Side-chain replacements in a nanobody against an HTH cro/C1-type protein

The target is an HTH cro/C1-type domain-containing protein from Bacillota, possibly just one domain of it: MTDTLEIKKIIRMKGFTLDTLSKKIGISRTSLSYKINNIVEFNAQEIKHIQKILELSNEQRDHIFFAEAVDK

The starting nanobody, numbered sequentially like the target: QVQLVESGGGLVQAGGSLRLSCAASGSISSSSNTGWYRQAPGKQRELVATILSDGEIHYADSVKGRFTISRDNAKNTVYLQMNSLKPEDTAVYYCRHIERRRGRYASYWGQGTQVTVSS

The two are predicted to dock like this:
């Protein structure tokens, strides 16, 4: 699951909108919105691409895209 | 822990209406998304409607204009008003709750409520 609050913050800080980021990834704005809000999951290729575009460290990537609670 | 209870399903004739309720028990985070999904026999579960924590609402194209999702925060309940029902709307309807707690995310599902639309 994706940390919706944190990724939205980073997108704004890096000067992107959902529209401009979705174009760079190659998906629709609606599809990006669904994935950010956990309606649909990101695939591994999308995660890697977003990590590159937003300049995320491996730690930030894992914190954002693997945000599910463990054993709860 | 959050438990979800769906109600309001049943048998209805085509063109009729039903109102589904999803009541949450336990403590709920204000940073939560709640939605309705449905699964017909032999098909994958699909999104019907969802309401996000900021109030943004999304509908599947197949139900847009006929179904309305709403939330009553005082009762911790989300509703799905289903109008102009079609036989194709026949499915088990599931409530899903996604919330953020302590920087982590959890997803909860109800047990489902049957909706049957006769022609």
């Amino acid at each position: 699951m994706t940390d919706t609050l944190e990724i939205k913050k980073i997108i704004r800080m890096k000067g992107f909108t959902l529209d401009t980021l979705s174009k760079k990834i190659g998906i629709s704005r609606t599809s990006l919105s669904y994935k950010i809000n956990n309606i649909v999951e990101f695939n591994a290729q999308e995660i890697k691409h977003i990590q590159k575009i937003l300049e995320l460290s491996n730690e930030q990537r894992d914190h954002i895209f693997f945000a599910e609670a463990v054993d709860k | 822990q959050v438990q979800l209870v769906e109600s309001g399903g049943g048998l209805v004739q085509a063109g009729g209406s039903l109102r589904l309720s999803c009541a949450a028990s336990g403590s709920i985070s204000s940073s939560s998304n709640t939605g309705w999904y449905r699964q017909a026999p032999g098909k994958q579960r699909e999104l019907v409607a969802t309401i996000l924590s900021d109030g943004e609402i999304h509908y599947a194209d197949s139900v847009k204009g006929r179904f309305t999702i709403s939330r009553d925060n005082a009762k911790n309940t989300v509703y799905l008003q289903m109008n102009s029902l079609k036989p194709e709307d026949t499915a088990v309807y599931y409530c899903r709750h996604i919330e953020r707690r302590r920087g982590r995310y959890a997803s909860y599902w109800g047990q489902g409520t049957q909706v049957t639309v006769s022609s």

All structures and binding effects here are model predictions, so experiments might show something different.

1. In the binder, L52 rests against target N37, I98 against target M1 and N38, and Y105 against target M1, D3, T4 and A67. Does L52Y/I98V/Y105T leave the binder's affinity intact? Result: No, predicted affinity drops sharply, and the starting design remains the parent. The mutant cannot be placed reliably on the target, and the effects of its replacements cannot be separated here.

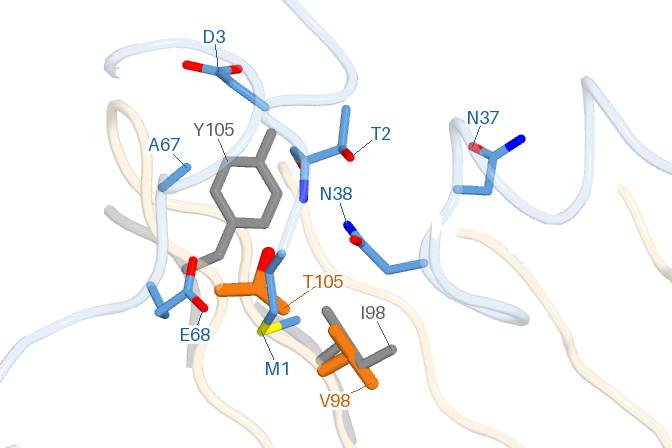
Y105T and I98V laid onto the parent's pose, with old side chains gray, new ones orange, and target residues, including M1, D3, N38 and A67, blue. Throughout, dashed lines are the polar contacts of just the one model drawn; a bond that most other predictions lack is treated as absent in the text.

2. R104, in the binder's CDR3 loop, lies along target A67, E68 and A69 and hydrogen-bonds to the backbone of target F66 and E68. Does R104L make this a better binder? Result: No, it is predicted to be about the same, and the parent stays. Leucine keeps the packing without the hydrogen bonds. Elsewhere, binder Y37, L52 and I98 gain contacts with target I39, while binder R100 loses its salt bridge to target D3. These gains and losses may cancel.

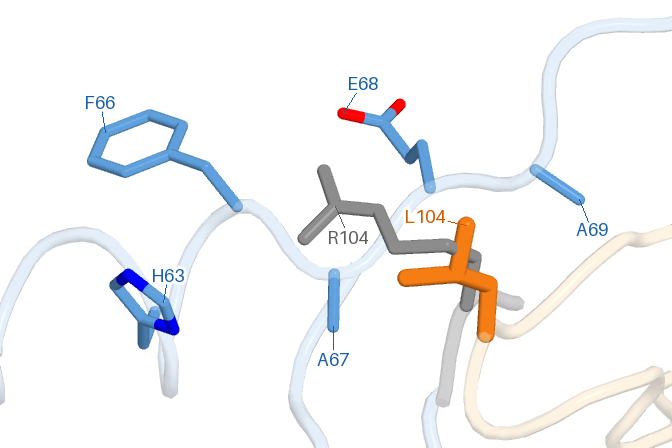
R104L beside target F66, A67, E68 and A69.

3. Binder N33, in CDR1, hydrogen-bonds to the backbone of target N37. Binder I98 touches target M1 and N38, and binder R104 follows target F66 to A69. Is N33G/I98S/R104K expected to increase affinity? Result: No; a large decrease is expected. No credible complex emerges. Losing the asparagine's hydrogen bond or the isoleucine's nonpolar surface could be responsible, but neither is isolated.

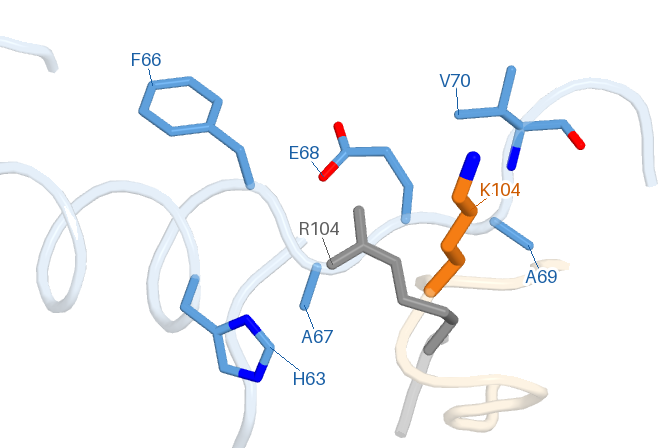
R104K laid onto the parent's pose near target F66 to V70.

4. Binder L52 and H58, both in CDR2, meet target N37 and Y34 respectively, while binder I98 meets target M1 and N38. Statement: L52A/H58I/I98D would impair recognition of the target. True? Result: True, predicted recognition is severely impaired, and the binding geometry is uncertain. Alanine offers less packing surface, and aspartate would bring a charge next to the target's methionine, but no single replacement can be blamed.

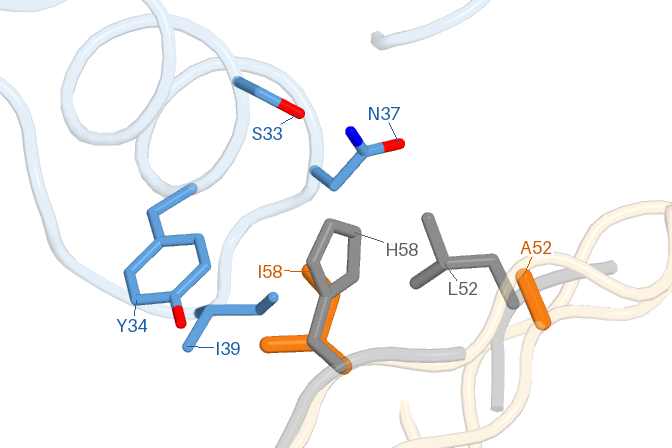
H58I and L52A laid onto the parent's pose near target Y34, N37 and I39.

5. Binder H58 sits against the aromatic target residue Y34. Is binding enhanced by H58W? Result: No, it is greatly diminished in the prediction. The mutant has no dependable placement. Tryptophan's fused rings may simply need more room than the space beside target Y34 allows.

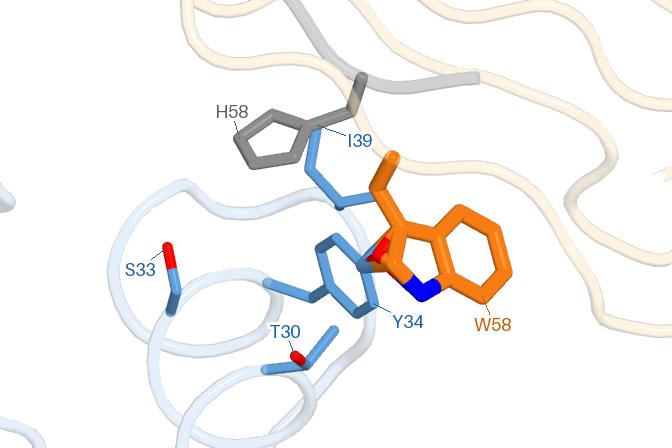
H58W with target T30, S33, Y34 and I39.

6. Binder R104 contacts target F66 to A69, binder Y105 spans both ends of the target chain, and binder S107 touches target M1. Would R104I/Y105H/S107N be a step backward? Result: Yes, modelled binding worsens. The new contacts cannot be read with confidence. Histidine may fail to reproduce the tyrosine's reach, although the other replacements could also contribute.

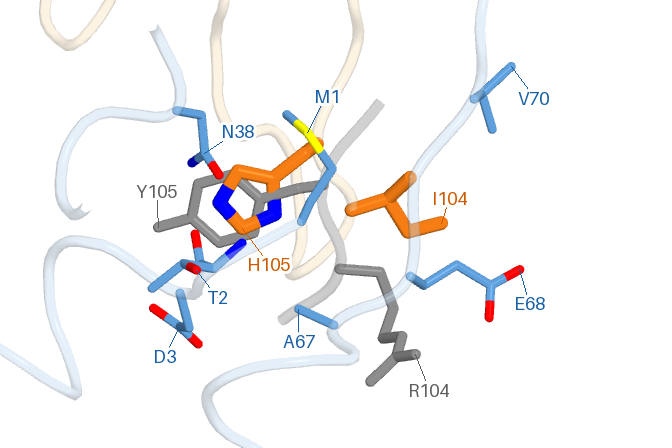
Y105H and R104I with target M1, D3, A67 and E68.

7. Besides its packing, binder Y105 hydrogen-bonds to target D3 and the backbone of target T4, and its own backbone pairs with that of target A67 and A69. Does Y105T alone leave affinity intact? Result: No, computed affinity drops, and no trustworthy arrangement is found. Threonine has a hydroxyl too, but is probably too short to deliver it to the same place or fill the ring's space.

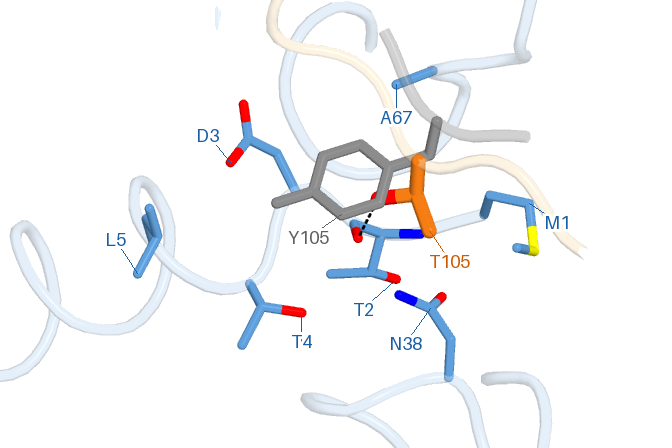
Y105T with target M1 to L5, N38 and A67.

8. Binder S31 has no lasting contact with the target, while binder T50 leans on target I39 and binder L52 on target N37. Does S31G/T50G/L52P make this a better binder? Result: No, it is predicted to be a worse one, with its position on the target unresolved. Glycine removes packing surface and proline restricts the backbone, so together the replacements may disturb the shape of CDR2.

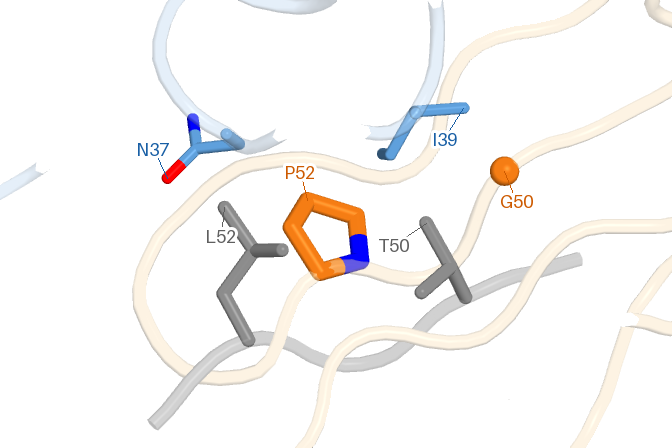
L52P and T50G beside target N37 and I39.

9. Binder I98 nestles against target M1 and N38. Is I98Y expected to increase affinity for the target? Result: No; a steep decrease is expected. There is no reliable complex to inspect, but this time the loss belongs to position 98 alone. A plausible reading is that the site suits a compact nonpolar side chain and cannot accommodate a long, rigid aromatic one.

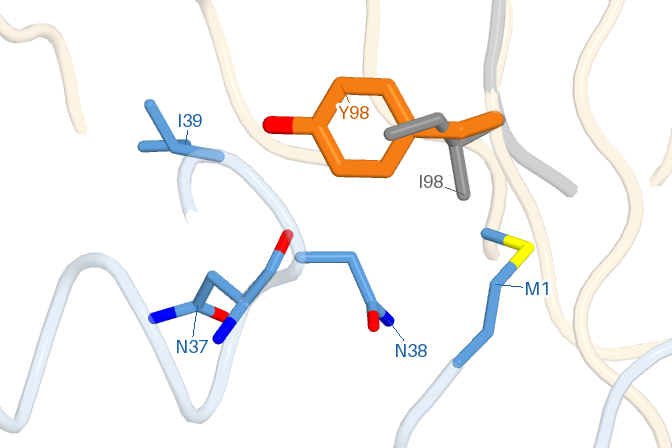
I98Y laid onto the parent's pose near target M1, N37, N38 and I39.

10. Binder Y105 combines ring packing with side-chain hydrogen bonds to target D3 and the backbone of target T4. Statement: Y105F would impair recognition of the target. True? Result: True, recognition is predicted to suffer, and the mutant's placement is doubtful. Phenylalanine lacks only the hydroxyl, which suggests that this group's hydrogen bonds matter and that the ring alone is not enough.

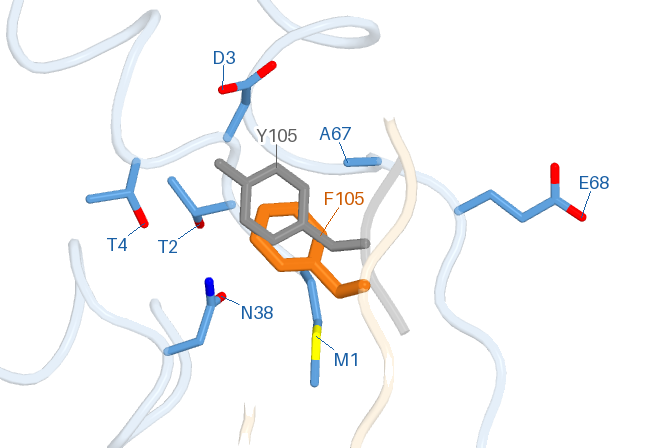
Y105F with target M1, D3, T4 and A67.

11. The parent is still the starting design, with its H58 against target Y34. Is binding enhanced by H58I alone? Result: Yes, predicted binding is enhanced, and this mutant becomes the parent. Isoleucine keeps the contact with target Y34, although binder T50 lets go of target I39 and binder I98 of target N38. A modestly sized nonpolar side chain may fit the tyrosine better than polar histidine or bulky tryptophan. Mutant 4 also carries H58I, so its other replacements apparently mask the benefit.

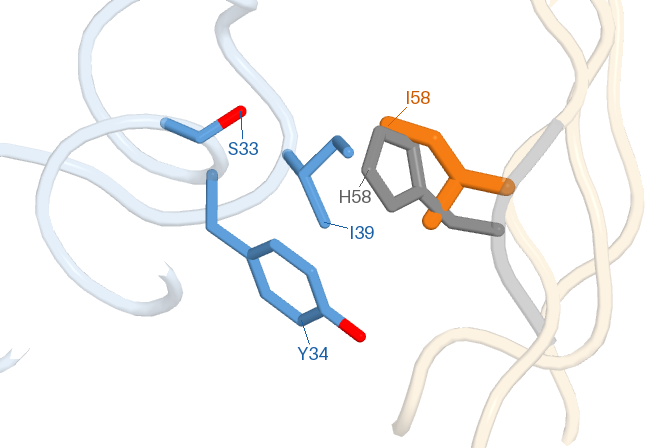
H58I beside target S33, Y34 and I39.

12. In the new parent, Y105 still touches target M1, D3 and A67 and keeps its hydrogen bonds. Would Y105R be a step backward? Result: Yes, computed binding worsens greatly, and no convincing bound structure appears. Arginine could in principle pair with target D3, but a flexible charged chain probably cannot substitute for a ring that holds a hydroxyl in position.

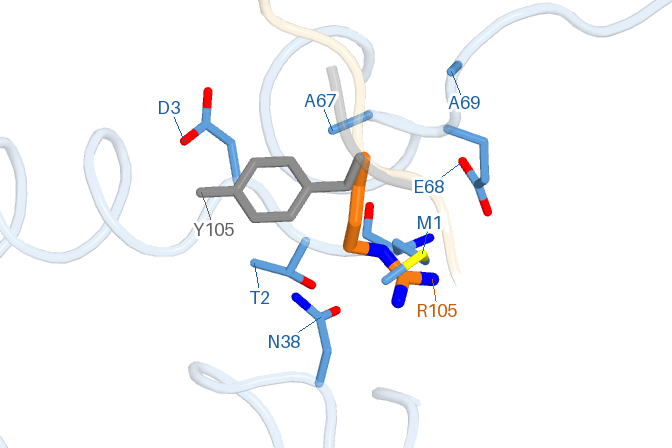
Y105R laid onto the parent's pose near target M1, D3, A67 and A69.

13. Binder R100 forms a salt bridge with target D3 and rests on target L5. Does R100G leave affinity intact? Result: No, predicted affinity falls a long way, leaving the binding mode unclear. Mutant 2 loses the same salt bridge at no net cost, so charge may be only part of the explanation. Glycine also removes the packing and may make CDR3 too flexible.

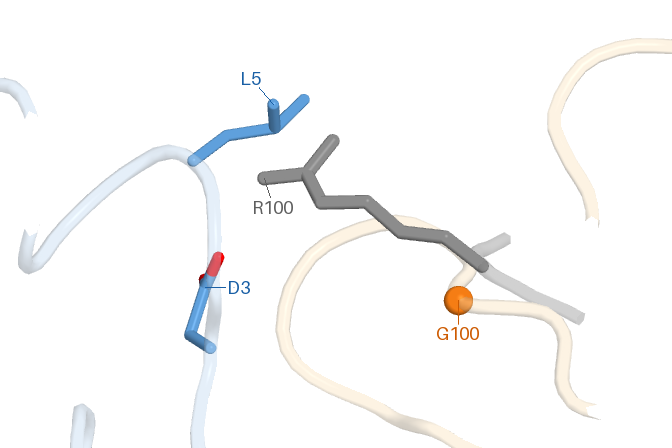
R100G laid onto the parent's pose beside target D3 and L5.

14. Binder I58 contacts target Y34, and binder G103 grazes target D3 and A67. Binder R104 lies on target A67 and A69 and hydrogen-bonds to the backbone of target F66. Does I58T/G103E/R104L make this a better binder? Result: No, the prediction is a much worse one. In the binder, T58 touches and hydrogen-bonds to target Y34, E103 brushes target E68, and L104 shifts to target E68 and V70. Binder N33, Y37 and T50 gain contacts, but binder Y105 loses its backbone bond to target A67 and binder S107 leaves target M1. Repulsion between the glutamates may displace CDR3, and threonine may forfeit the isoleucine's advantage; neither cause is isolated.

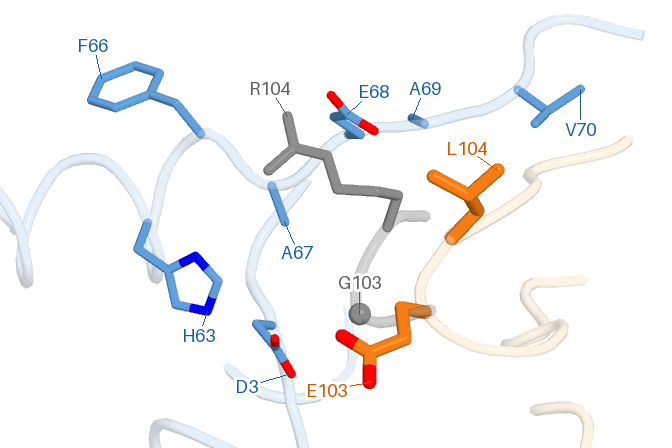
R104L and G103E with target D3 and F66 to V70.

15. The parent's R104 again lies along target F66, A67 and A69, its A106 skims target M1 and A69, and its S107 touches target M1. Is R104L/A106S/S107D expected to increase affinity? Result: Yes, an increase is expected, and these replacements join H58I in the parent. Binder L104 stays on target A67 and A69, binder S106 and D107 keep their predecessors' contacts, and binder I98 regains target N38. Aspartate might favor the positive amino terminus at target M1, but the contacts show no such bond, and the credit belongs to the set.

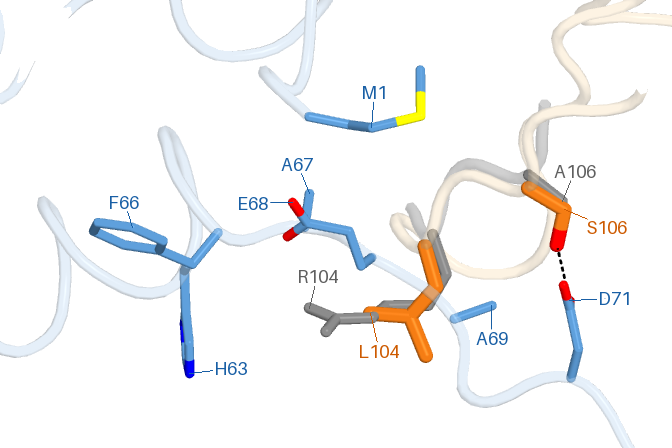
R104L and A106S with target M1, A67, E68 and A69.

16. Binder L104 now covers target A67 and A69. Statement: L104H would impair recognition of the target. True? Result: True, modelled recognition is impaired, so leucine stays. Histidine reaches target A69 but no longer A67. Its flat, polar ring may follow this surface less well than the aliphatic carbons of leucine or arginine.

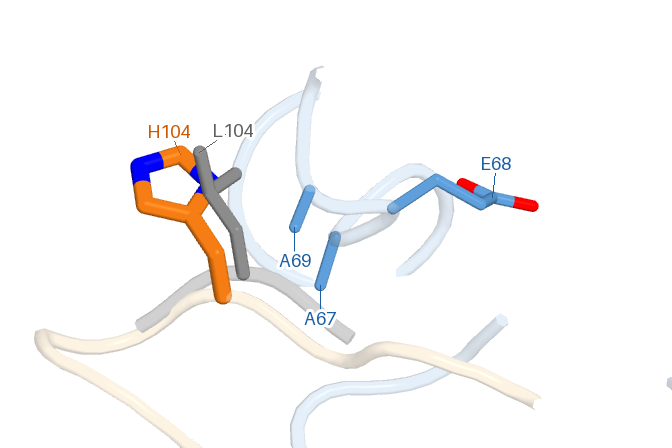
L104H beside target A67, E68 and A69.

17. Binder E99 sits in CDR3 without any consistent contact with the target. Is binding enhanced by E99Q? Result: Yes, it is predicted to be enhanced, and the replacement is kept. Glutamine makes no regular contact either, while binder Q1 newly touches target K72. Removing a negative charge might ease the approach to the target's acidic residues, but the contacts at position 99 do not explain the gain.

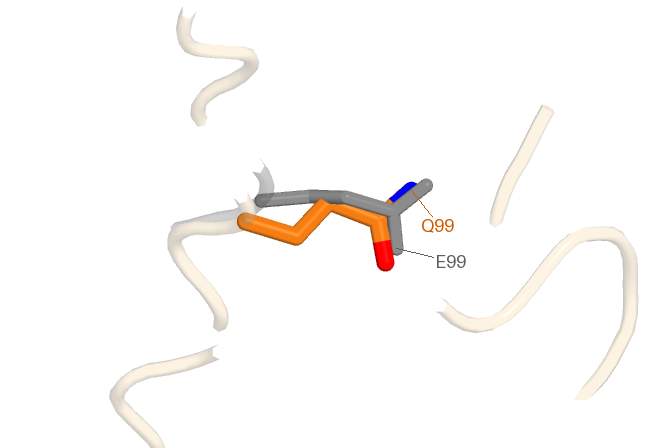
E99Q, with no target residue near enough to be drawn.

The best design overall is mutant 17, which carries H58I/E99Q/R104L/A106S/S107D. It is predicted to bind far better than the starting design, with moderate confidence in the modelled interface.

Its sequence: QVQLVESGGGLVQAGGSLRLSCAASGSISSSSNTGWYRQAPGKQRELVATILSDGEIIYADSVKGRFTISRDNAKNTVYLQMNSLKPEDTAVYYCRHIQRRRGLYSDYWGQGTQVTVSS

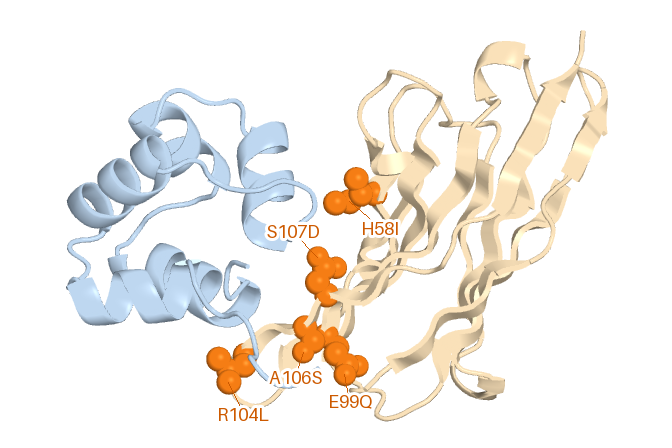
The whole final complex, with the target pale blue, the binder pale orange, and side chains that differ from the start as orange spheres.

What, then, does this target want from a binder? The predictions favor a CDR3 that engages both ends of the target chain. Binder position 105 calls for tyrosine, whose ring packs against target M1, whose hydroxyl bonds to target D3 and T4, and whose backbone pairs with target A67 and A69. Around it, they favor arginine at binder position 100 for target D3 and L5, isoleucine at 98 for target M1 and N38, and aliphatic surface at 104 for the target's alanines. Neutral glutamine is preferred to glutamate at binder position 99, while S106 and D107 are supported only together with L104.

On the target patch from Y34 to I39, the predictions favor compact nonpolar packing, notably binder I58 against target Y34. Binder Y37, L47, T50 and L52 supply further packing, and binder N33 and R96 hydrogen-bond to the target backbone, though none of these is tested alone. The binder changes to avoid, by these predictions, are bulky aromatics at 58 or 98, glycine at 100, histidine at 104, and loss of the tyrosine at 105, even of its hydroxyl alone.